User: The starting design is a 76-residue minibinder: SSRDDDYEAYEILYDVNAQLARFYAALLKPLKKALKKATDPEKRRRYGRLIKKYSRKFNSYKKEVEKFKRLLKKLQ
Its target is a Leotiomyceta protein containing an NACHT-NTPase and P-loop NTPases N-terminal domain: MSGIEVVGLISSIISIVDTAVKLHNVLKNADRLPQAFQEVALRLPVVKDTLTTIRGHLEETGVDEATSRAIMPVVEACGENAEALKNILQEVTVSPDHSRLQRYRLAIRRLGKGSQVEELMKTLLENVQLLAGNRALQAATGAQVGEVLEAIHALSEVPPSAPDTPGSMNFHHYGTGSQFNNADSGTQNINTGSGRQYVANSMTFGSD

A model of the two together, with the target as the first chain:
Amino acid sequence: MSGIEVVGLISSIISIVDTAVKLHNVLKNADRLPQAFQEVALRLPVVKDTLTTIRGHLEETGVDEATSRAIMPVVEACGENAEALKNILQEVTVSPDHSRLQRYRLAIRRLGKGSQVEELMKTLLENVQLLAGNRALQAATGAQVGEVLEAIHALSEVPPSAPDTPGSMNFHHYGTGSQFNNADSGTQNINTGSGRQYVANSMTFGSD
Amino acid sequence: SSRDDDYEAYEILYDVNAQLARFYAALLKPLKKALKKATDPEKRRRYGRLIKKYSRKFNSYKKEVEKFKRLLKKLQ
Repeated sequence: MSGIEVVGLISSIISIVDTAVKLHNVLKNADRLPQAFQEVALRLPVVKDTLTTIRGHLEETGVDEATSRAIMPVVEACGENAEALKNILQEVTVSPDHSRLQRYRLAIRRLGKGSQVEELMKTLLENVQLLAGNRALQAATGAQVGEVLEAIHALSEVPPSAPDTPGSMNFHHYGTGSQFNNADSGTQNINTGSGRQYVANSMTFGSD
Repeated sequence: SSRDDDYEAYEILYDVNAQLARFYAALLKPLKKALKKATDPEKRRRYGRLIKKYSRKFNSYKKEVEKFKRLLKKLQ
């Protein structure tokens, strides 16, 4: 196997991360959101650049099938973290300016504690660090590994973006793609007061 | 007005979800080709699993594209 599977997955993660950057860049009144949103945005380029370097290395040198199989679960976890982050940023971007923070925090209560943007980003960075620090791959520079570790530290220092809800933590929800579909449903719940306009259904501007 | 703000947001969301849909469509092409050529049962299972996963993502993003396309039309 030429590494088509691994390179394809890394390319998908880069595309999702690039989407998250674009969503953040157009997010209006971002200063009204928790500090974690700015820290995540500052560190998304580190993820994109590091994965781009890793992908380039794998495309040039190839990777044997045993190594591909060994790193595949880490690459898949990166993909799930990145997609969850993108979905939350999309949720915030479509929310009305005056209710954006409240709707974000309601979504986190439904998804569980580990779904805050700073936690998703930290988990994403930790999985990227496993790839970047992999001695068998030798695919990233020491400077890039240092930047990833610095980003993890910075994300650990930001204030929590959502209140602590001990009874609602549910680790099983992050292991399934359906958990993030429920995040889209969380936006629907926020809209129920305006005439039953749920995000999972067709959203009509004039019927709210 | 808030209508102008909604239009800009929906346009960007239309564009980014269209980009993701096109990206997953492009990933599917080489995997389907590789599945047709593969004879090893474990390779066939892996390619089939990835094709199913990427097809689901493609369809999901395609639905988002249609959603924001409709929202943009209503803001005309």
How does the binder sit?

Expert: Structures and binding effects here are computational predictions, not experimental measurements. Two binder helices lie on a mostly helical target face. On helix 1, Ile12, Leu13, Val16 and Leu20 cover a strip including target Ile16, Thr19, Leu23 and Val26. Helix 2 runs from target Glu5 past Glu83 to Val94.

User: Binder Tyr24 touches target Ser12, Phe68 meets target Gln90 and Val94, and Arg70 and Leu71 have no steady partner. Is binding better after Y24F/F68H/R70Y/L71F, or not?

Expert: Not better; it is predicted to be about unchanged, so the start remains the current lead. In a different pose, Phe24 meets target Glu83, while the other three new residues make no lasting contact.

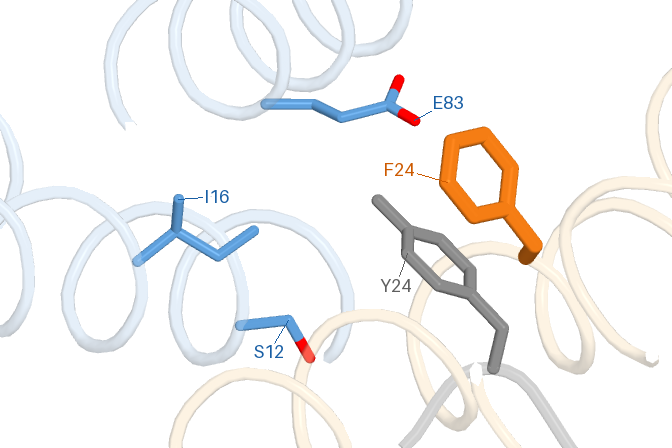
Y24F, with the old side chain gray, the new one orange, and target Ser12, Ile16 and Glu83 blue. The close-ups each come from a single predicted structure, whose polar contacts are dashed; some don't hold up in repeat predictions, and the text doesn't count them.

User: Leu50, on binder helix 2, rests against target Glu5. Would L50F be a gain or a loss?

Expert: A predicted gain, making this the current lead. Phe50 keeps target Glu5 and adds Leu9, Met72 and Glu76. The larger ring probably fills a partly hydrophobic space that leucine leaves open.

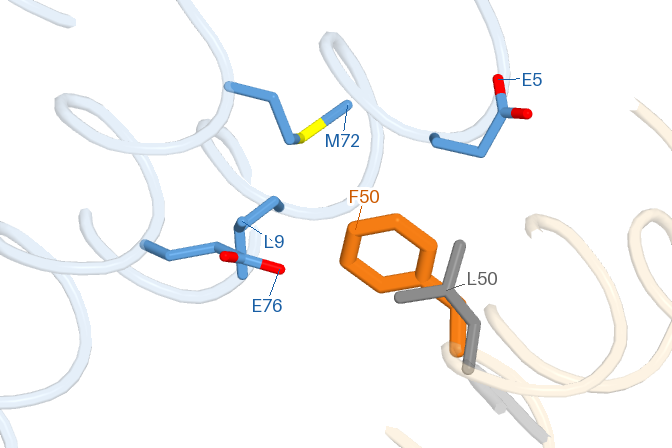
L50F beside target Glu5, Leu9, Met72 and Glu76.

User: Binder Asp5 has no steady partner, Asn17 hydrogen-bonds to target Lys86 and Gln90, Arg49 pairs with target Glu76, and Phe68 covers target Gln90 and Val94. With D5W/N17Q/R49I/F68K, would binding remain the same?

Expert: No, it is predicted to decrease. The binder sits differently, with Trp5 against target Val26 and Thr93. Gln17 only grazes its former partners, and Ile49 and Lys68 disengage. The lost interactions may outweigh the tryptophan's packing.

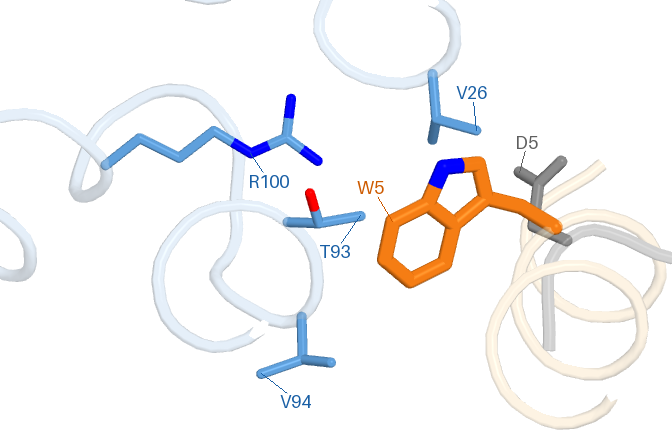
D5W near target Val26, Thr93, Val94 and Arg100, with the old binder overlaid on the new pose.

User: Binder Leu31 touches target Ile4, and Phe68 still covers target Gln90 and Val94. What would you expect from L31I/F68Y?

Expert: Weaker predicted binding. The pose shifts, Ile31 meets target Glu5, and Tyr68 hydrogen-bonds to target Gln90. Binder Asn17 loses its own bond to Gln90, and binder Leu20 and Tyr47 lose some packing, so the new bond may come at a cost elsewhere.

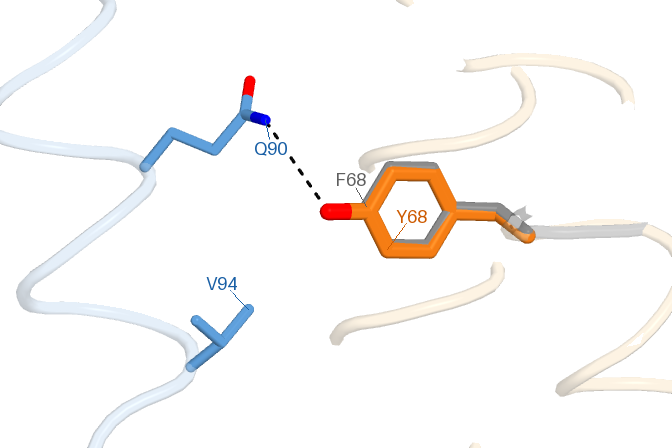
F68Y near target Gln90 and Val94, with the old binder overlaid on the new pose.

User: Binder Arg49 and Lys53 form salt bridges with target Glu76 and Glu80, while binder Glu64 hydrogen-bonds to target Gln90, which Phe68 also touches. Should R49K/K53S/E64L/F68Y be avoided?

Expert: Yes, modelled binding drops. Both bridges disappear, Leu64 and Tyr68 merely brush the target, and binder Asn17 loses its bond to target Lys86. Giving up these polar interactions is a plausible cause.

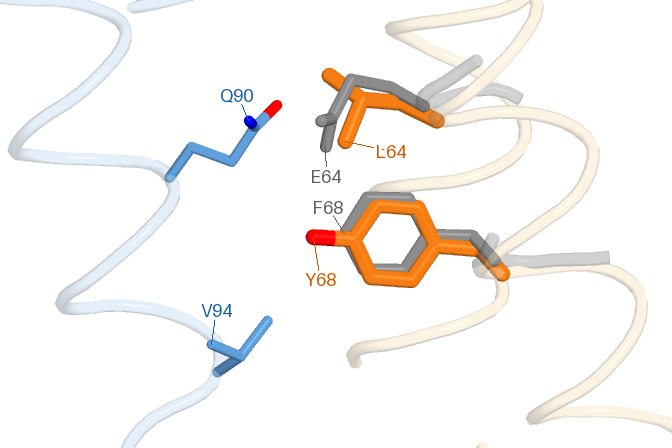
F68Y and E64L beside target Gln90 and Val94.

User: Binder Ser2 has no regular partner, and Lys57, on helix 2, pairs with target Glu83. Is binding better after S2R/K57L, or not?

Expert: Better, yes, in the predictions, and this becomes the current lead. Neither new residue holds a target contact. The pose shifts, bringing binder Asp5 and Glu8 onto target Val26 and moving binder Ile12 to target Lys22, while some other contacts lapse. The benefit may be indirect, and neither swap can be credited alone.

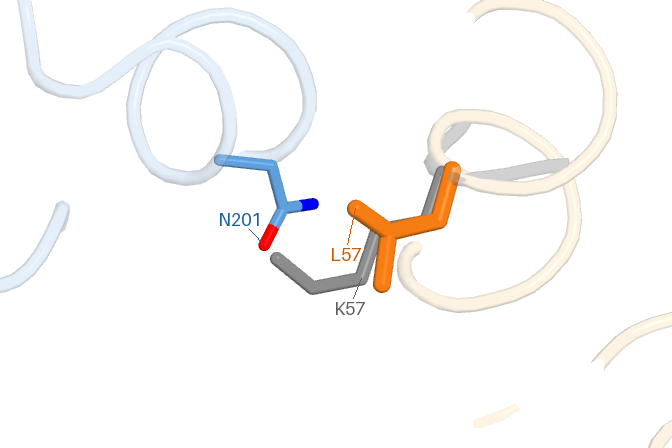
K57L with target Asn201, the old binder overlaid on the new pose.

User: Binder Leu13 now meets target Leu23 and Gln90, Tyr24 meets target Leu9, Leu57 is unengaged, and Phe68 grazes target Gln90. Would L13R/Y24W/L57A/F68L be a gain or a loss?

Expert: A large predicted loss. No reliable pose emerges, so the new contacts are unknown. Placing charged arginine against target Leu23 is one suspect, but this step doesn't isolate it.

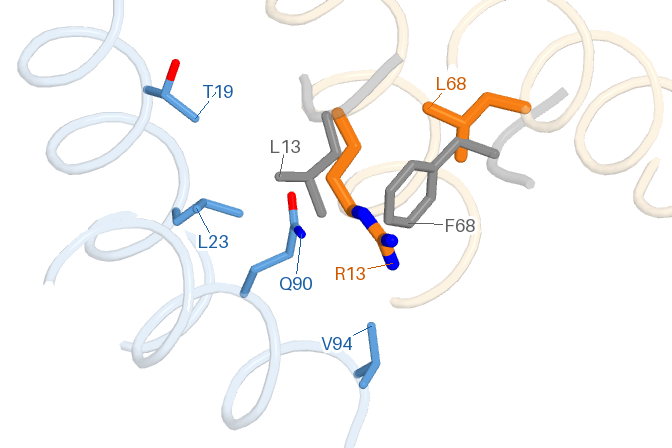
L13R and F68L with target Thr19, Leu23, Gln90 and Val94.

User: Binder Ile12 lies against target Lys22 and Leu23, and Arg46 sits near the similarly charged target Arg69. If I12F/R46K were the only difference, would binding remain the same?

Expert: No, computed binding falls sharply, and the binder cannot be placed with confidence. Lysine preserves the charge at 46, so a poor fit of the ring at 12 seems the likelier cause.

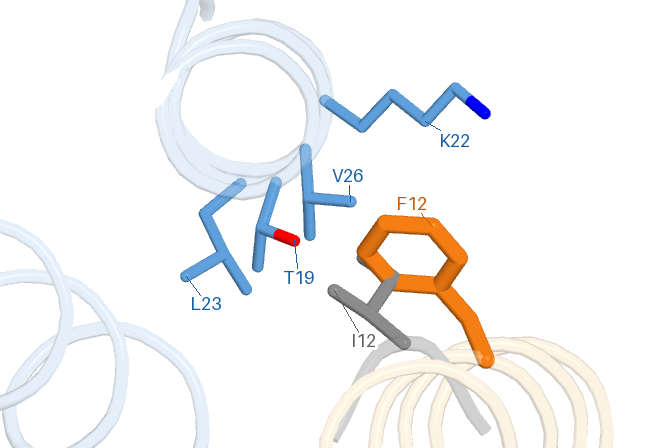
I12F with target Thr19, Lys22, Leu23 and Val26.

User: Leu27, on binder helix 1, touches target Glu5. What would you expect L27I to do to binding?

Expert: Strengthen it, according to the prediction, so it joins the current lead. Ile27 keeps target Glu5 and also reaches Gly8 and Leu9. Branching nearer the backbone may suit the shallow hollow that glycine leaves.

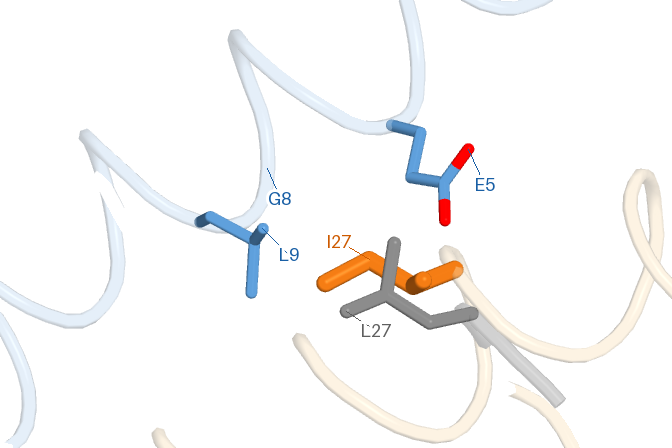
L27I beside target Glu5, Gly8 and Leu9.

User: Ser60, on binder helix 2, makes no lasting target contact. Should S60R be avoided?

Expert: Not necessarily; it is predicted to be roughly neutral, though it isn't kept. The pose shifts, but Arg60 finds no steady partner either, probably explaining the lack of effect.

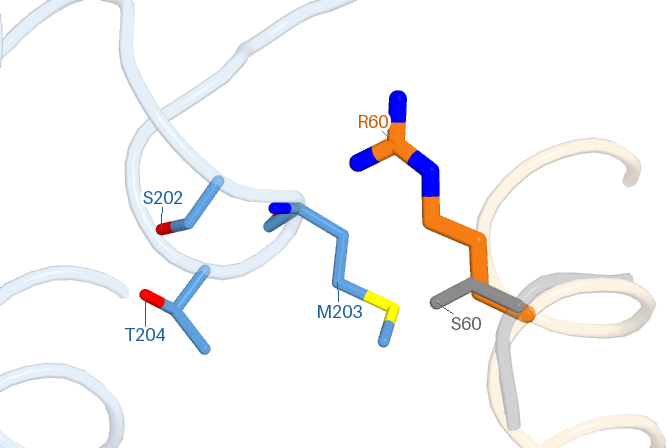
S60R with target Ser202, Met203 and Thr204.

User: Binder Ile27 covers target Glu5, Gly8 and Leu9. Is binding better after I27D, or not?

Expert: It is predicted to be far worse. Asp27 only skims target Gly8, and contacts along helix 1 rearrange as the binder shifts. Aspartate likely sacrifices hydrophobic packing while bringing negative charge near target Glu5.

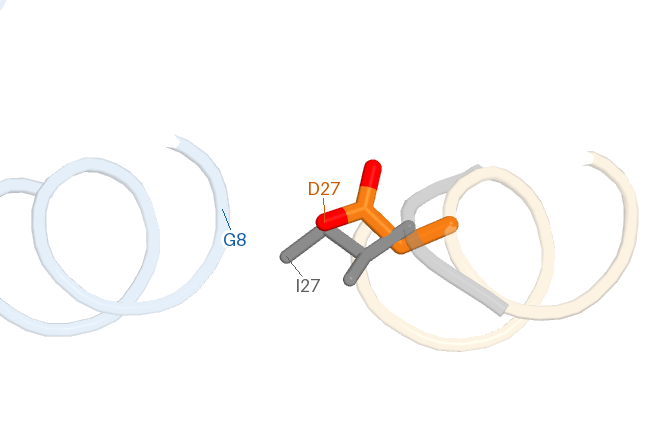
I27D near target Gly8, with the old binder overlaid on the new pose.

User: In the current lead, binder Ile12 nestles against target Thr19, Lys22 and Leu23. Would I12N be a gain or a loss?

Expert: A large loss in predicted binding, with no dependable pose. Asparagine is similar in size but polar, suggesting that this spot needs a hydrophobic side chain.

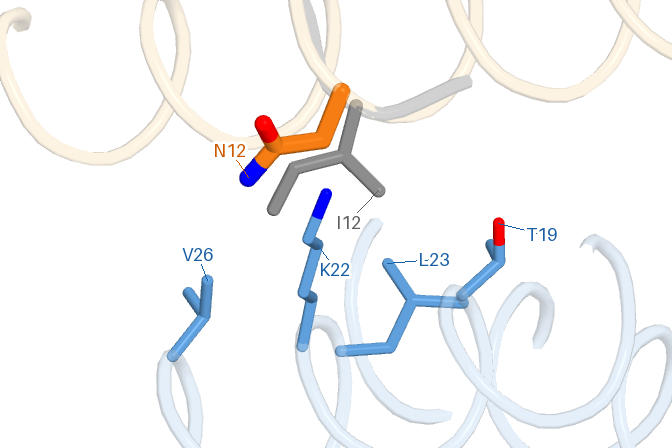
I12N near target Thr19, Lys22, Leu23 and Val26, with the variant overlaid on the earlier pose.

User: Binder Lys43 grazes target Glu65, while Tyr54 touches target Leu9 and hydrogen-bonds to target Glu76. With K43E/Y54F, would binding remain the same?

Expert: No, it is expected to decrease greatly. Glu43 faces target Glu65, and Phe54 touches target Glu5 and Leu9 but lacks the hydroxyl for the bond. Binder Ile27 also loses target Leu9, though some contacts form elsewhere. Charge repulsion and the missing bond could both contribute.

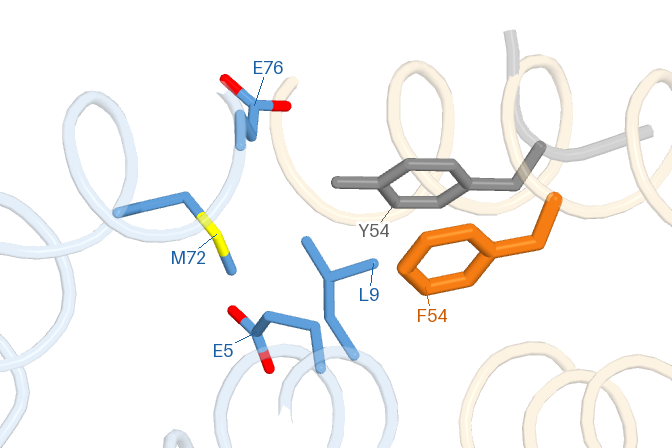
Y54F beside target Glu5, Leu9, Met72 and Glu76.

User: Back at binder Ile12, against target Thr19, Lys22 and Leu23, what would you expect from I12Y?

Expert: Much weaker predicted binding. Tyr12 meets target Lys22 and Val26 in a shifted pose, and binder Ile27 comes off target Leu9. Together with the asparagine and phenylalanine steps, this suggests that position 12 needs to be both compact and nonpolar.

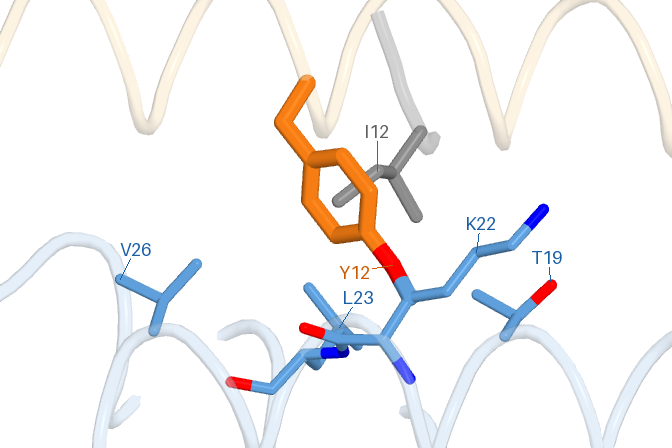
I12Y beside target Thr19, Lys22, Leu23 and Val26.

User: Arg46, on binder helix 2, still sits near the positive target Arg69. Should R46E be avoided?

Expert: Not necessarily; modelled binding is about the same, and the current lead stays. Glu46 forms a salt bridge with target Arg69, but nearby target glutamates or competition from water may cancel the benefit.

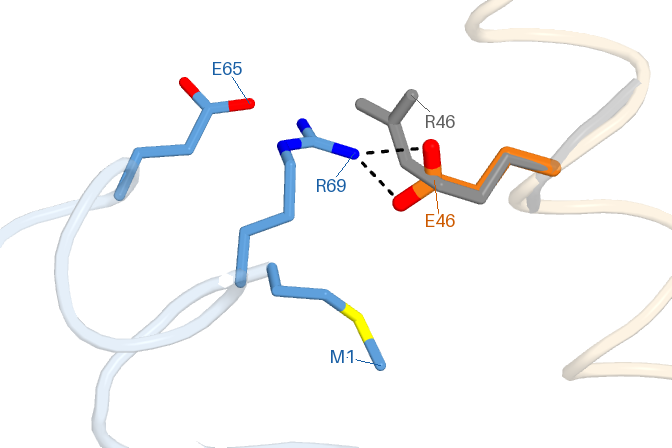
R46E beside target Met1, Glu65 and Arg69.

User: Binder Gln19 hydrogen-bonds to target Ser15, Phe23 covers target Ser11 and Ser12, Leu31 touches target Glu5, and Lys63 is unengaged. Is binding better after Q19E/F23Q/L31S/K63R, or not?

Expert: Better, yes, as modelled, making this the current lead. Gln23 touches target Ser12 and hydrogen-bonds to target Ser15, which Glu19 only brushes. Ser31 bonds to target Glu5, Arg63 stays unengaged, and binder Tyr24 gains a bond to target Ser12. Polar partners plausibly suit this serine-rich stretch, though no swap is isolated.

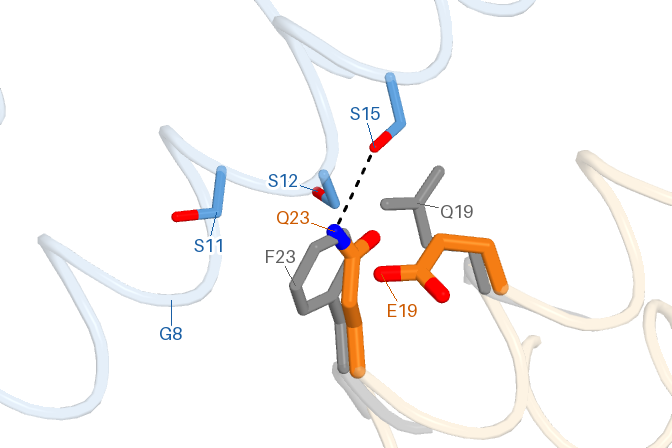
F23Q and Q19E beside target Gly8, Ser11, Ser12 and Ser15.

User: Which design is best overall?

Expert: The one carrying S2R/Q19E/F23Q/L27I/L31S/L50F/K57L/K63R, predicted to bind far better than the start, with a confidently modelled interface: SRRDDDYEAYEILYDVNAELARQYAAILKPSKKALKKATDPEKRRRYGRFIKKYSRLFNSYKREVEKFKRLLKKLQ

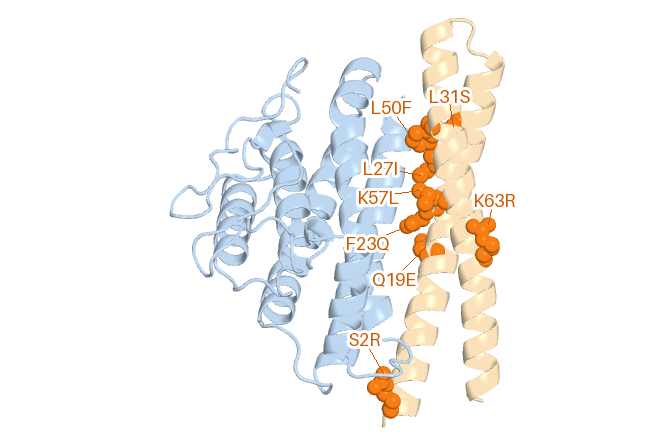
The final complex, with the target pale blue, the binder pale orange, and side chains differing from the start as orange spheres.

User: What does this target want from a binder?

Expert: The predictions favor well-fitted hydrophobic side chains on either side of a polar patch. Single swaps give the clearest evidence: compact Ile12 against target Lys22 and Leu23, branched Ile27 over target Gly8 and Leu9, and aromatic Phe50 by target Leu9 and Met72. Binder Leu13, Val16 and Leu20 complete the nonpolar strip.

With less certainty, they favor hydrogen bonds from binder Gln23, Tyr24 and Ser31 to target Ser15, Ser12 and Glu5. Binder Lys53, Tyr54 and Tyr61 offer positive charge or hydroxyls to target Glu76, Glu80 and Glu83.

They disfavor polar or bulky residues at binder position 12 and aspartate at 27. Combined swaps also suggest caution with charge at 13, glutamate at 43, losing the hydroxyl at 54, or removing several of helix 2's polar contacts at once.